# Editing a minibinder against a rhodanese-like protein

The binder covers a surface made of a largely nonpolar helix, part of another helix and the surrounding loops and strands, with charged residues around its rim. This surface belongs to a rhodanese-like domain-containing protein from Actinomycetes. The binder has 63 residues and forms two helices joined by a loop. All structures and effects on binding described here come from computer prediction, not measurement.

Target sequence: MRVLSLSGSAVENRPVAPWRAHPVRDAWIELDALRGIDCSAGNLVCALPPAAFWGTEPTRYTRRGHIPGSVNVPARELFSDDGLIRPPAEIAQRYRDAGTDLGREVILYCGGGISATVNALALAAAGVENVRVYDGSLEEWSADPTLPLLVGYSEGGRR

Starting binder: MESLQEILKKFGDFFEKFGFFDGDDRNFPKSARKGFSEKRSEDLRELLELVREARRKKKEKGE

Computed backbone of the complex, before any changes:
Amino acid sequence: MRVLSLSGSAVENRPVAPWRAHPVRDAWIELDALRGIDCSAGNLVCALPPAAFWGTEPTRYTRRGHIPGSVNVPARELFSDDGLIRPPAEIAQRYRDAGTDLGREVILYCGGGISATVNALALAAAGVENVRVYDGSLEEWSADPTLPLLVGYSEGGRR
Amino acid sequence: MESLQEILKKFGDFFEKFGFFDGDDRNFPKSARKGFSEKRSEDLRELLELVREARRKKKEKGE
């Protein structure tokens, strides 16, 4: 085959003209990179509801619970009951109350890497830009039996 | 031009409708998921730029 269209790779060596691109933070992180990161306690954040985070109810994912060391800031709770995003100062405080150090990188996950994008946008609105979303989230993590998951209050983690 | 609040409200309404907040996206068609993931990745970067610009404009107004 003489055409490289299969990769679909953007072969765009865009000219680095007189302006210099600052390192653009990728908004996403993948499993292999996530496993190589020594995330501080509190800076890996699950956007699912508490019942899913603590594993007290079944989910559609292969295993329930949360990634060890993560904390919970549910995406739904960043909105008021009428669907308006909460003020930036309140967003930031909710993360700090959960134990997150907003001066360090924040890595977000959820079920499928979708609702956590709202957490990323809300943090950006609060001026916190060192944020990535784990794309595969629990759909990927829970499907691999070699990756640990914890359930919270039930302490035994039978699932 | 949409405000930051309007943009985020649209995401919240969409996620509520399809169960994304709960991790139960049963109403979102499985056949659309791969294309959605790729578009979502591009849209997130664009939305982050819009959010940053909106924040900058609000500070310029002394708010």

Each trial is compared with the template, the best design up to that point. Edits always refer to the binder.

## 1. F11M and V51I

Together, F11M in helix 1 and V51I in helix 2 are predicted to improve binding. M11 keeps the contact with target L121 and adds V118, while I51 retains target A124 and A125 and also reaches L121. A flexible methionine and a slightly larger branched side chain may fit this nonpolar helix more closely, though their contributions cannot be separated. Both edits enter the template.

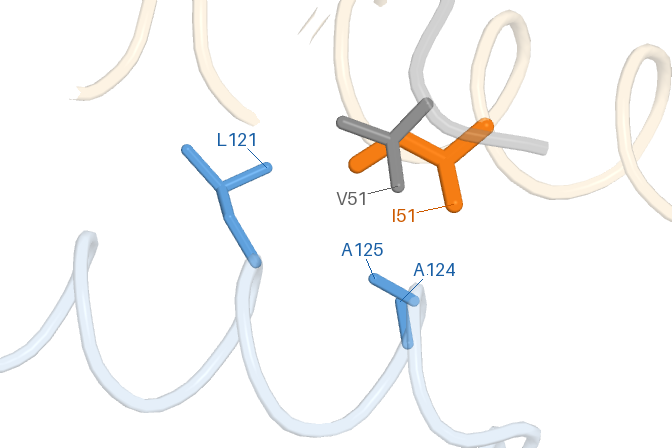
V51I beside target L121, A124 and A125, with the old side chain gray, the new one orange and target residues blue. Each close-up shows one of several predicted models, with close polar atoms joined by dashes; only those that persist from model to model count as bonds in the text.

## 2. L44M and L48Q

With L44M and L48Q, both in helix 2, the modelled interaction gets weaker. M44 trades target A27 for A120 while keeping W28, T117 and L121. Where L48 rested against target L121, Q48 only grazes it and A27, and a polar amide is plausibly a poor cover for that patch. Binder R55 also loses its hydrogen bond to the target A125 backbone, although it gains a salt bridge to E129. Neither edit is kept.

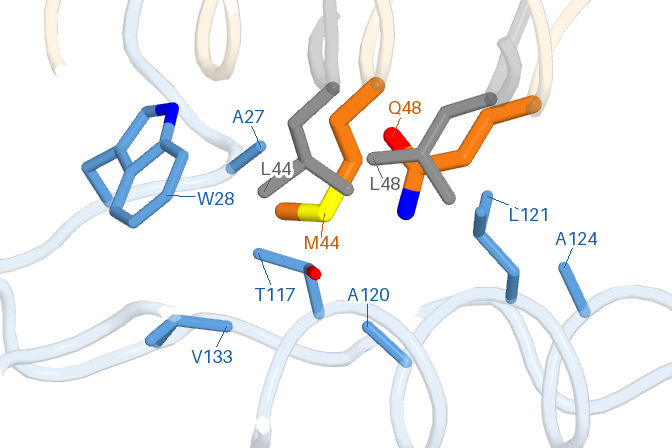
L44M and L48Q among target A27, W28, T117, L121 and their neighbours.

## 3. Q5F and G23Q

The pairing of Q5F in helix 1 with G23Q in the loop is predicted to be strongly deleterious. The variant has no reliable placement on the target. In the template, Q5 lies against target L84 and I85 and hydrogen-bonds to the I85 backbone, while the G23 backbone bonds to target Y61. Phenylalanine has no side-chain hydrogen-bonding group, and the loop may need glycine's small size or flexibility, so either edit could be responsible. The template stands.

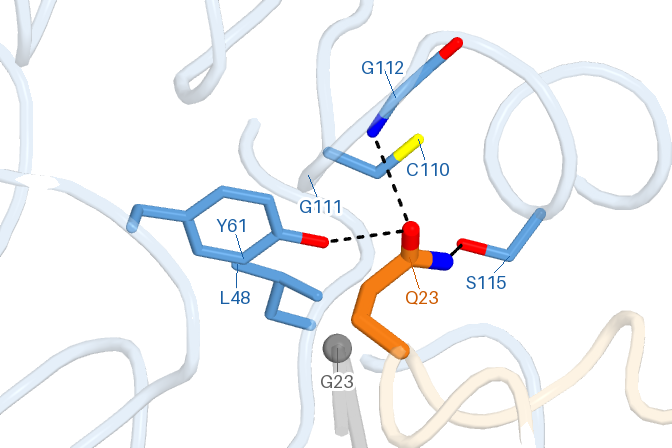
G23Q near target Y61, G111, G112 and S115.

## 4. L8D and R33I

Introducing L8D in helix 1 and R33I in helix 2 is predicted to impair binding severely, and no dependable pose emerges. L8 had nestled against target I85 and L121, where burying a carboxylate would probably be costly. R33I removes a positive charge close to target R60, but any benefit from that cannot be seen in this pair. Both are discarded.

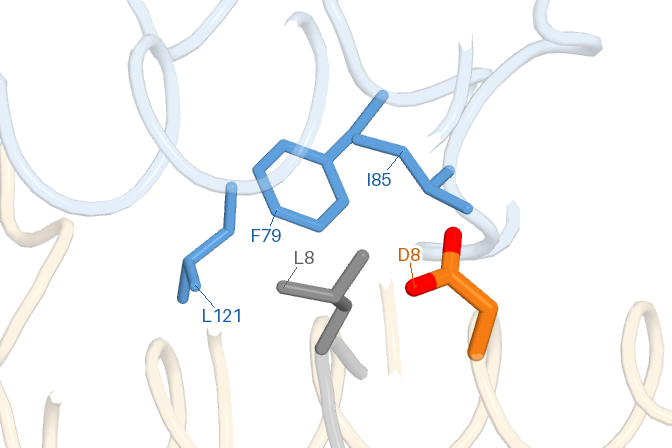
L8D, laid onto the earlier design's pose, with target F79, I85 and L121.

## 5. E16D and R52Y

The modelled interaction weakens with E16D in helix 1 and R52Y in helix 2. The shorter D16 still forms a salt bridge with target R76, and Y52 touches target E129 as the arginine did. Elsewhere, binder Q5 loses its packing against target I85 and binder L44 loses target A27. These small differences do not clearly explain the result, and the template is unchanged.

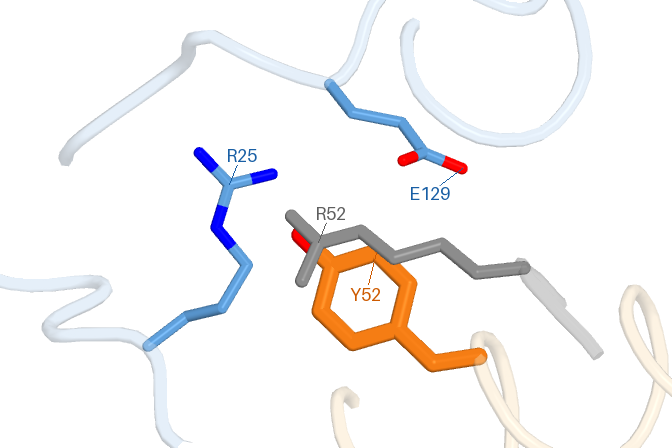
R52Y with target R25 and E129.

## 6. L8F and R52G

Combining L8F in helix 1 with R52G in helix 2 is predicted to be beneficial. F8 keeps the leucine's partners, target I85 and L121, and extends to F79 and A122, suggesting that the ring fills this hydrophobic pocket more completely. G52 gives up the contact with target E129. Nearby in helix 1, binder K9, M11 and F14 pick up target G83, L6 and L4, respectively. Both edits are carried forward.

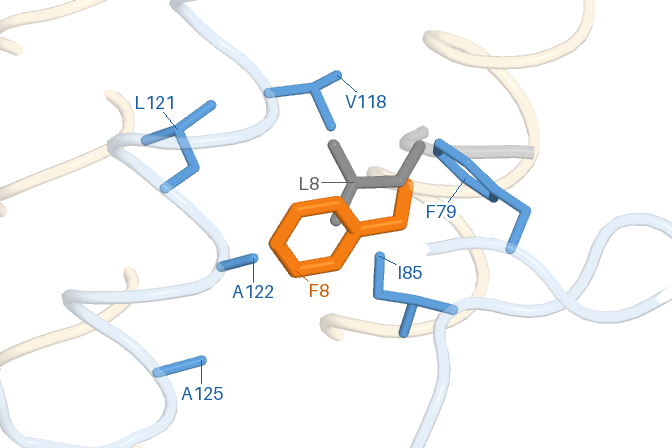
L8F among target F79, I85, L121, A122 and their neighbours.

## 7. F21Y

The single loop edit F21Y is predicted to impair binding greatly. F21 sits against target A75, R76 and F79; the tyrosine keeps the first two but loses F79. The binder shifts, and the new contacts of its K9, M11 and F14 disappear. Since the only addition is a hydroxyl, the site appears to lack room or a suitable polar partner for it. F21 stays.

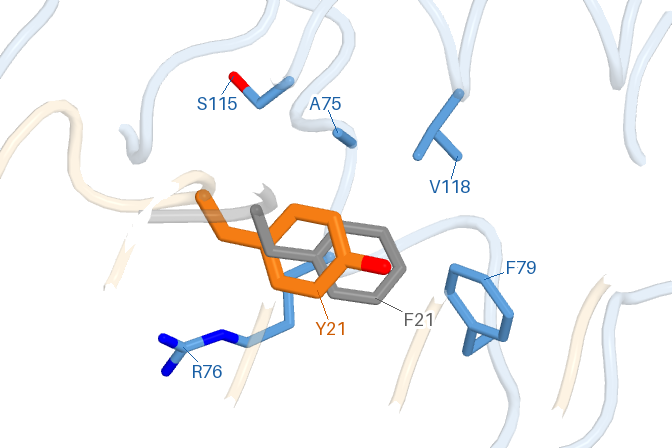
F21Y with target A75, R76, F79, S115 and V118.

## 8. G52R

G52R returns arginine to helix 2, and the modelled interaction gets stronger. The side chain again touches target E129, whereas glycine had no lasting contact. Arginine may help through charge complementarity and by favoring the helix more than glycine does. This variant becomes the template. It differs from the design of trial 1 only by L8F, which isolates that edit as a predicted gain.

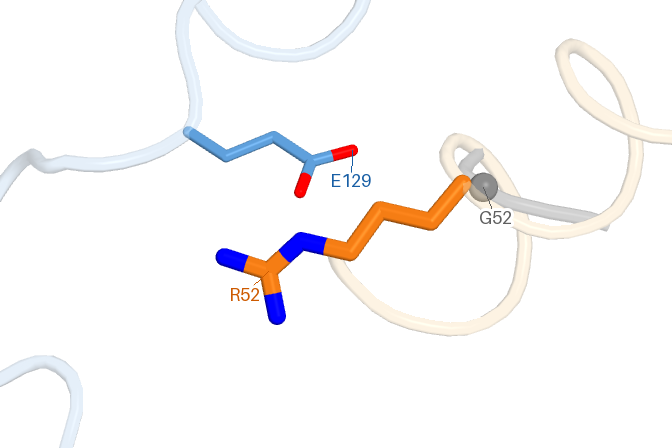
G52R beside target E129.

## 9. F8D and F15K

Two edits in helix 1, F8D and F15K, are predicted to be highly deleterious. The binder cannot be placed with confidence. F8 had filled the pocket formed by target F79, I85, L121 and A122, and F15 had covered target I114, S115 and V118. Both edits put a charge on a mostly nonpolar surface, a likely cause of the decline. Neither is retained.

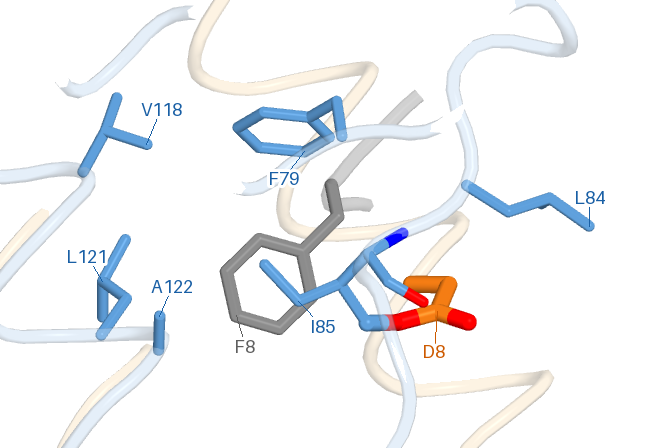
F8D among target F79, I85, L121, A122 and nearby residues.

## 10. F15K and R26D

With F15K in helix 1 and R26D in the loop, the modelled interaction becomes far weaker, again without a trustworthy pose. Binder R26 has no persistent target contact, so suspicion falls mainly on the loss of the F15 ring from target I114 and V118. An effect of the charge reversal on the loop remains possible. The template is kept.

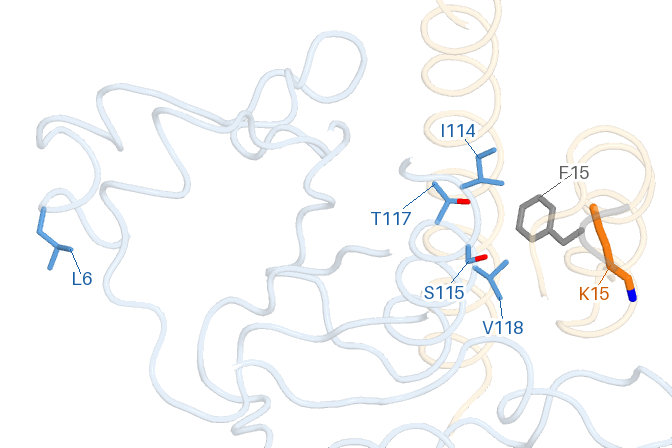
F15K with target L6, I114, S115, T117 and V118.

## 11. F15W and G23V

F15W in helix 1 and G23V in the loop are together predicted to impair binding sharply. No well-defined complex results. Tryptophan preserves aromatic character but may be too bulky for the site by target I114 and V118. Valine restricts the backbone where G23 bonds to target Y61. Either could account for the outcome, and both are dropped.

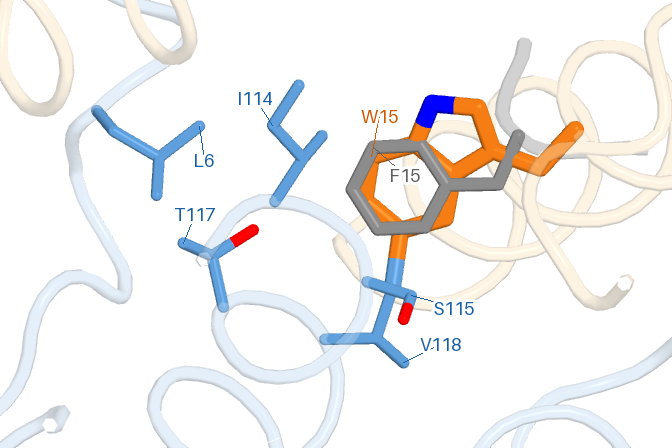
F15W with target L6, I114, S115, T117 and V118.

## 12. Q5M and L48V

The modelled interaction is much weaker after Q5M in helix 1 and L48V in helix 2. M5 touches target I85 but loses glutamine's hydrogen bond to that backbone and its contact with L84. The shorter V48 scarcely reaches target L121. Binder M11 also loses target L6, and binder F14 loses target S7 and G8. Staying nonpolar at position 48 may not suffice without leucine's reach, though Q5M could equally be the cause. The template remains.

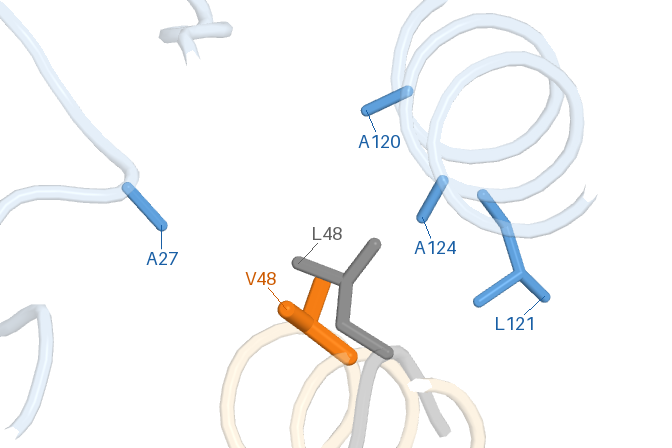
L48V with target A27, A120, L121 and A124.

## 13. F8D and E16A

Making F8D and E16A in helix 1 is predicted to be very deleterious. The binder shifts, leaving D8 out of the hydrophobic pocket and only brushing target L4. A16 cannot form the salt bridge to target R76, and binder Q5 loses its hold on target L84 and I85. Every variant with aspartate at position 8 has fared much worse, consistent with a pocket that disfavors charge, although each carried a second edit. These edits are set aside.

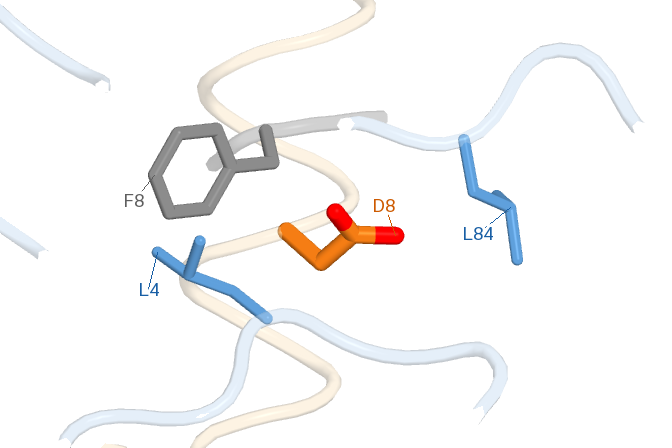
F8D, with the old binder laid onto the new pose, near target L4 and L84.

## 14. K10L and R52M

K10L in helix 1 with R52M in helix 2 is predicted to impair binding substantially. L10 loses the lysine's contact with target S7, while M52 still touches target E129 but offers no complementary charge. The pose moves, separating binder M11 from target L6 and binder F14 from target L6 and S7. Both edits make rim positions nonpolar, which may suit these polar partners poorly. Neither is adopted.

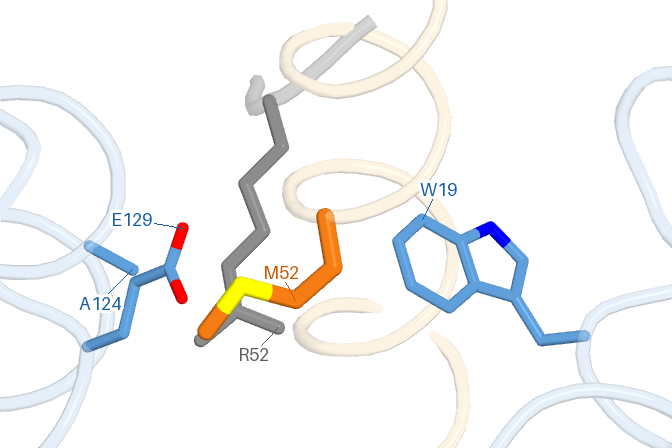
R52M with target W19, A124 and E129.

## 15. R45A

R45A in helix 2 is predicted to be roughly neutral. The salt bridge to target D26 disappears, and the alanine makes only a glancing contact with target V24. Binder S41 also loses its hydrogen bond to target W28. The salt bridge thus seems to contribute little, perhaps because water competes for its charges. With no clear gain, the template keeps R45.

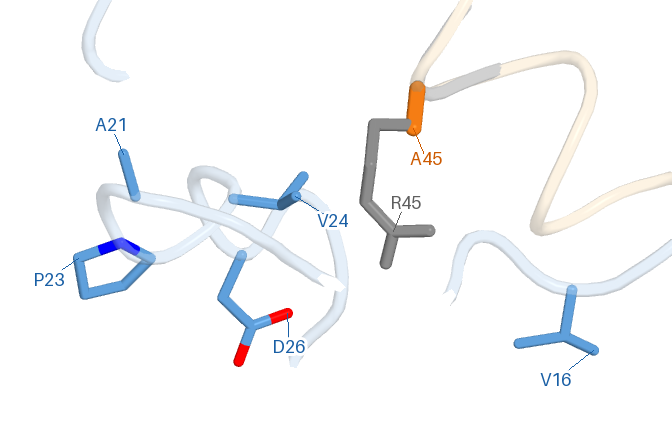
R45A near target P23, V24 and D26.

## 16. K9Q and D43I

The modelled interaction weakens greatly with K9Q in helix 1 and D43I in helix 2. Position 9 exchanges target G83 for L84. D43 had lain against target S5 and L6 and hydrogen-bonded to the L6 backbone, whereas I43 just skims target V3. Binder M11 and F14 lose target L6 too, suggesting that D43 helps hold this segment, although K9Q may contribute. Both edits are rejected.

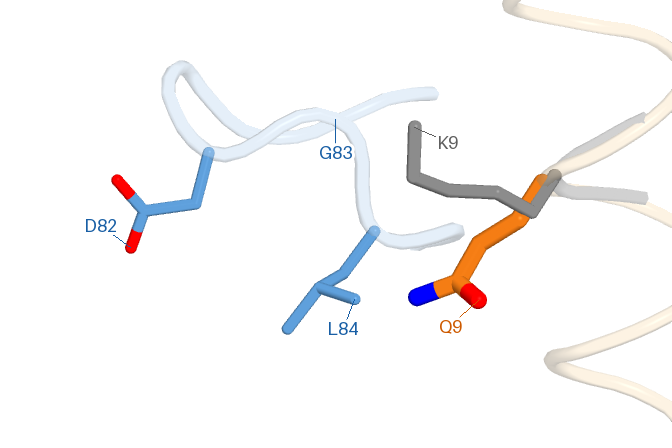
K9Q beside target D82, G83 and L84.

## What the predictions favor

The best design is that of trial 8, which carries L8F, F11M and V51I. It has a confidently modelled interface and is predicted to bind much better than the starting design.

Final binder: MESLQEIFKKMGDFFEKFGFFDGDDRNFPKSARKGFSEKRSEDLRELLELIREARRKKKEKGE

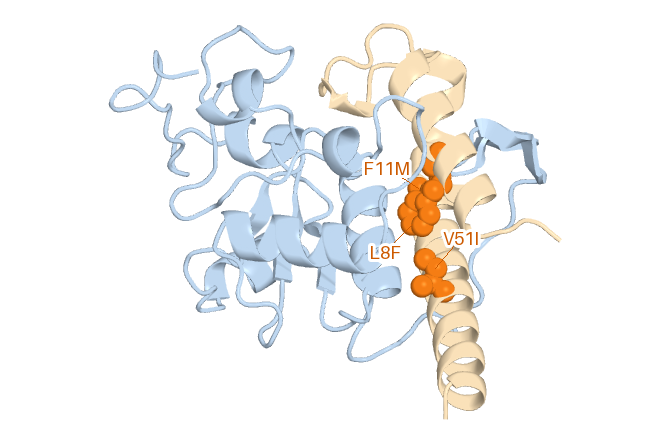
The final complex, with the target pale blue, the binder pale orange and side chains that differ from the start as orange spheres.

The predictions favor close nonpolar coverage of the target helix around L121, supplied by binder F8, M11, L44, L47, L48 and I51. Phenylalanine is preferred to leucine at position 8, in the pocket by target F79 and I85, and to tyrosine at position 21, against target A75, R76 and F79. Binder F15 covers target I114 and V118, and no variant replacing it gives a reliable pose.

Around this core, the predictions favor arginine over glycine at position 52, near target E129, while the R45 salt bridge appears dispensable. Evidence from paired edits also supports keeping binder Q5 and D43 for their hydrogen bonds to the target backbone, G23 in the loop, E16 opposite target R76 and K10 beside target S7. The changes to avoid are a hydroxyl on F21 and, less certainly, charges at positions 8 and 15, extra bulk at 15 or 23, a shorter or polar residue at 48, and nonpolar replacements for Q5, K10, D43 or R52.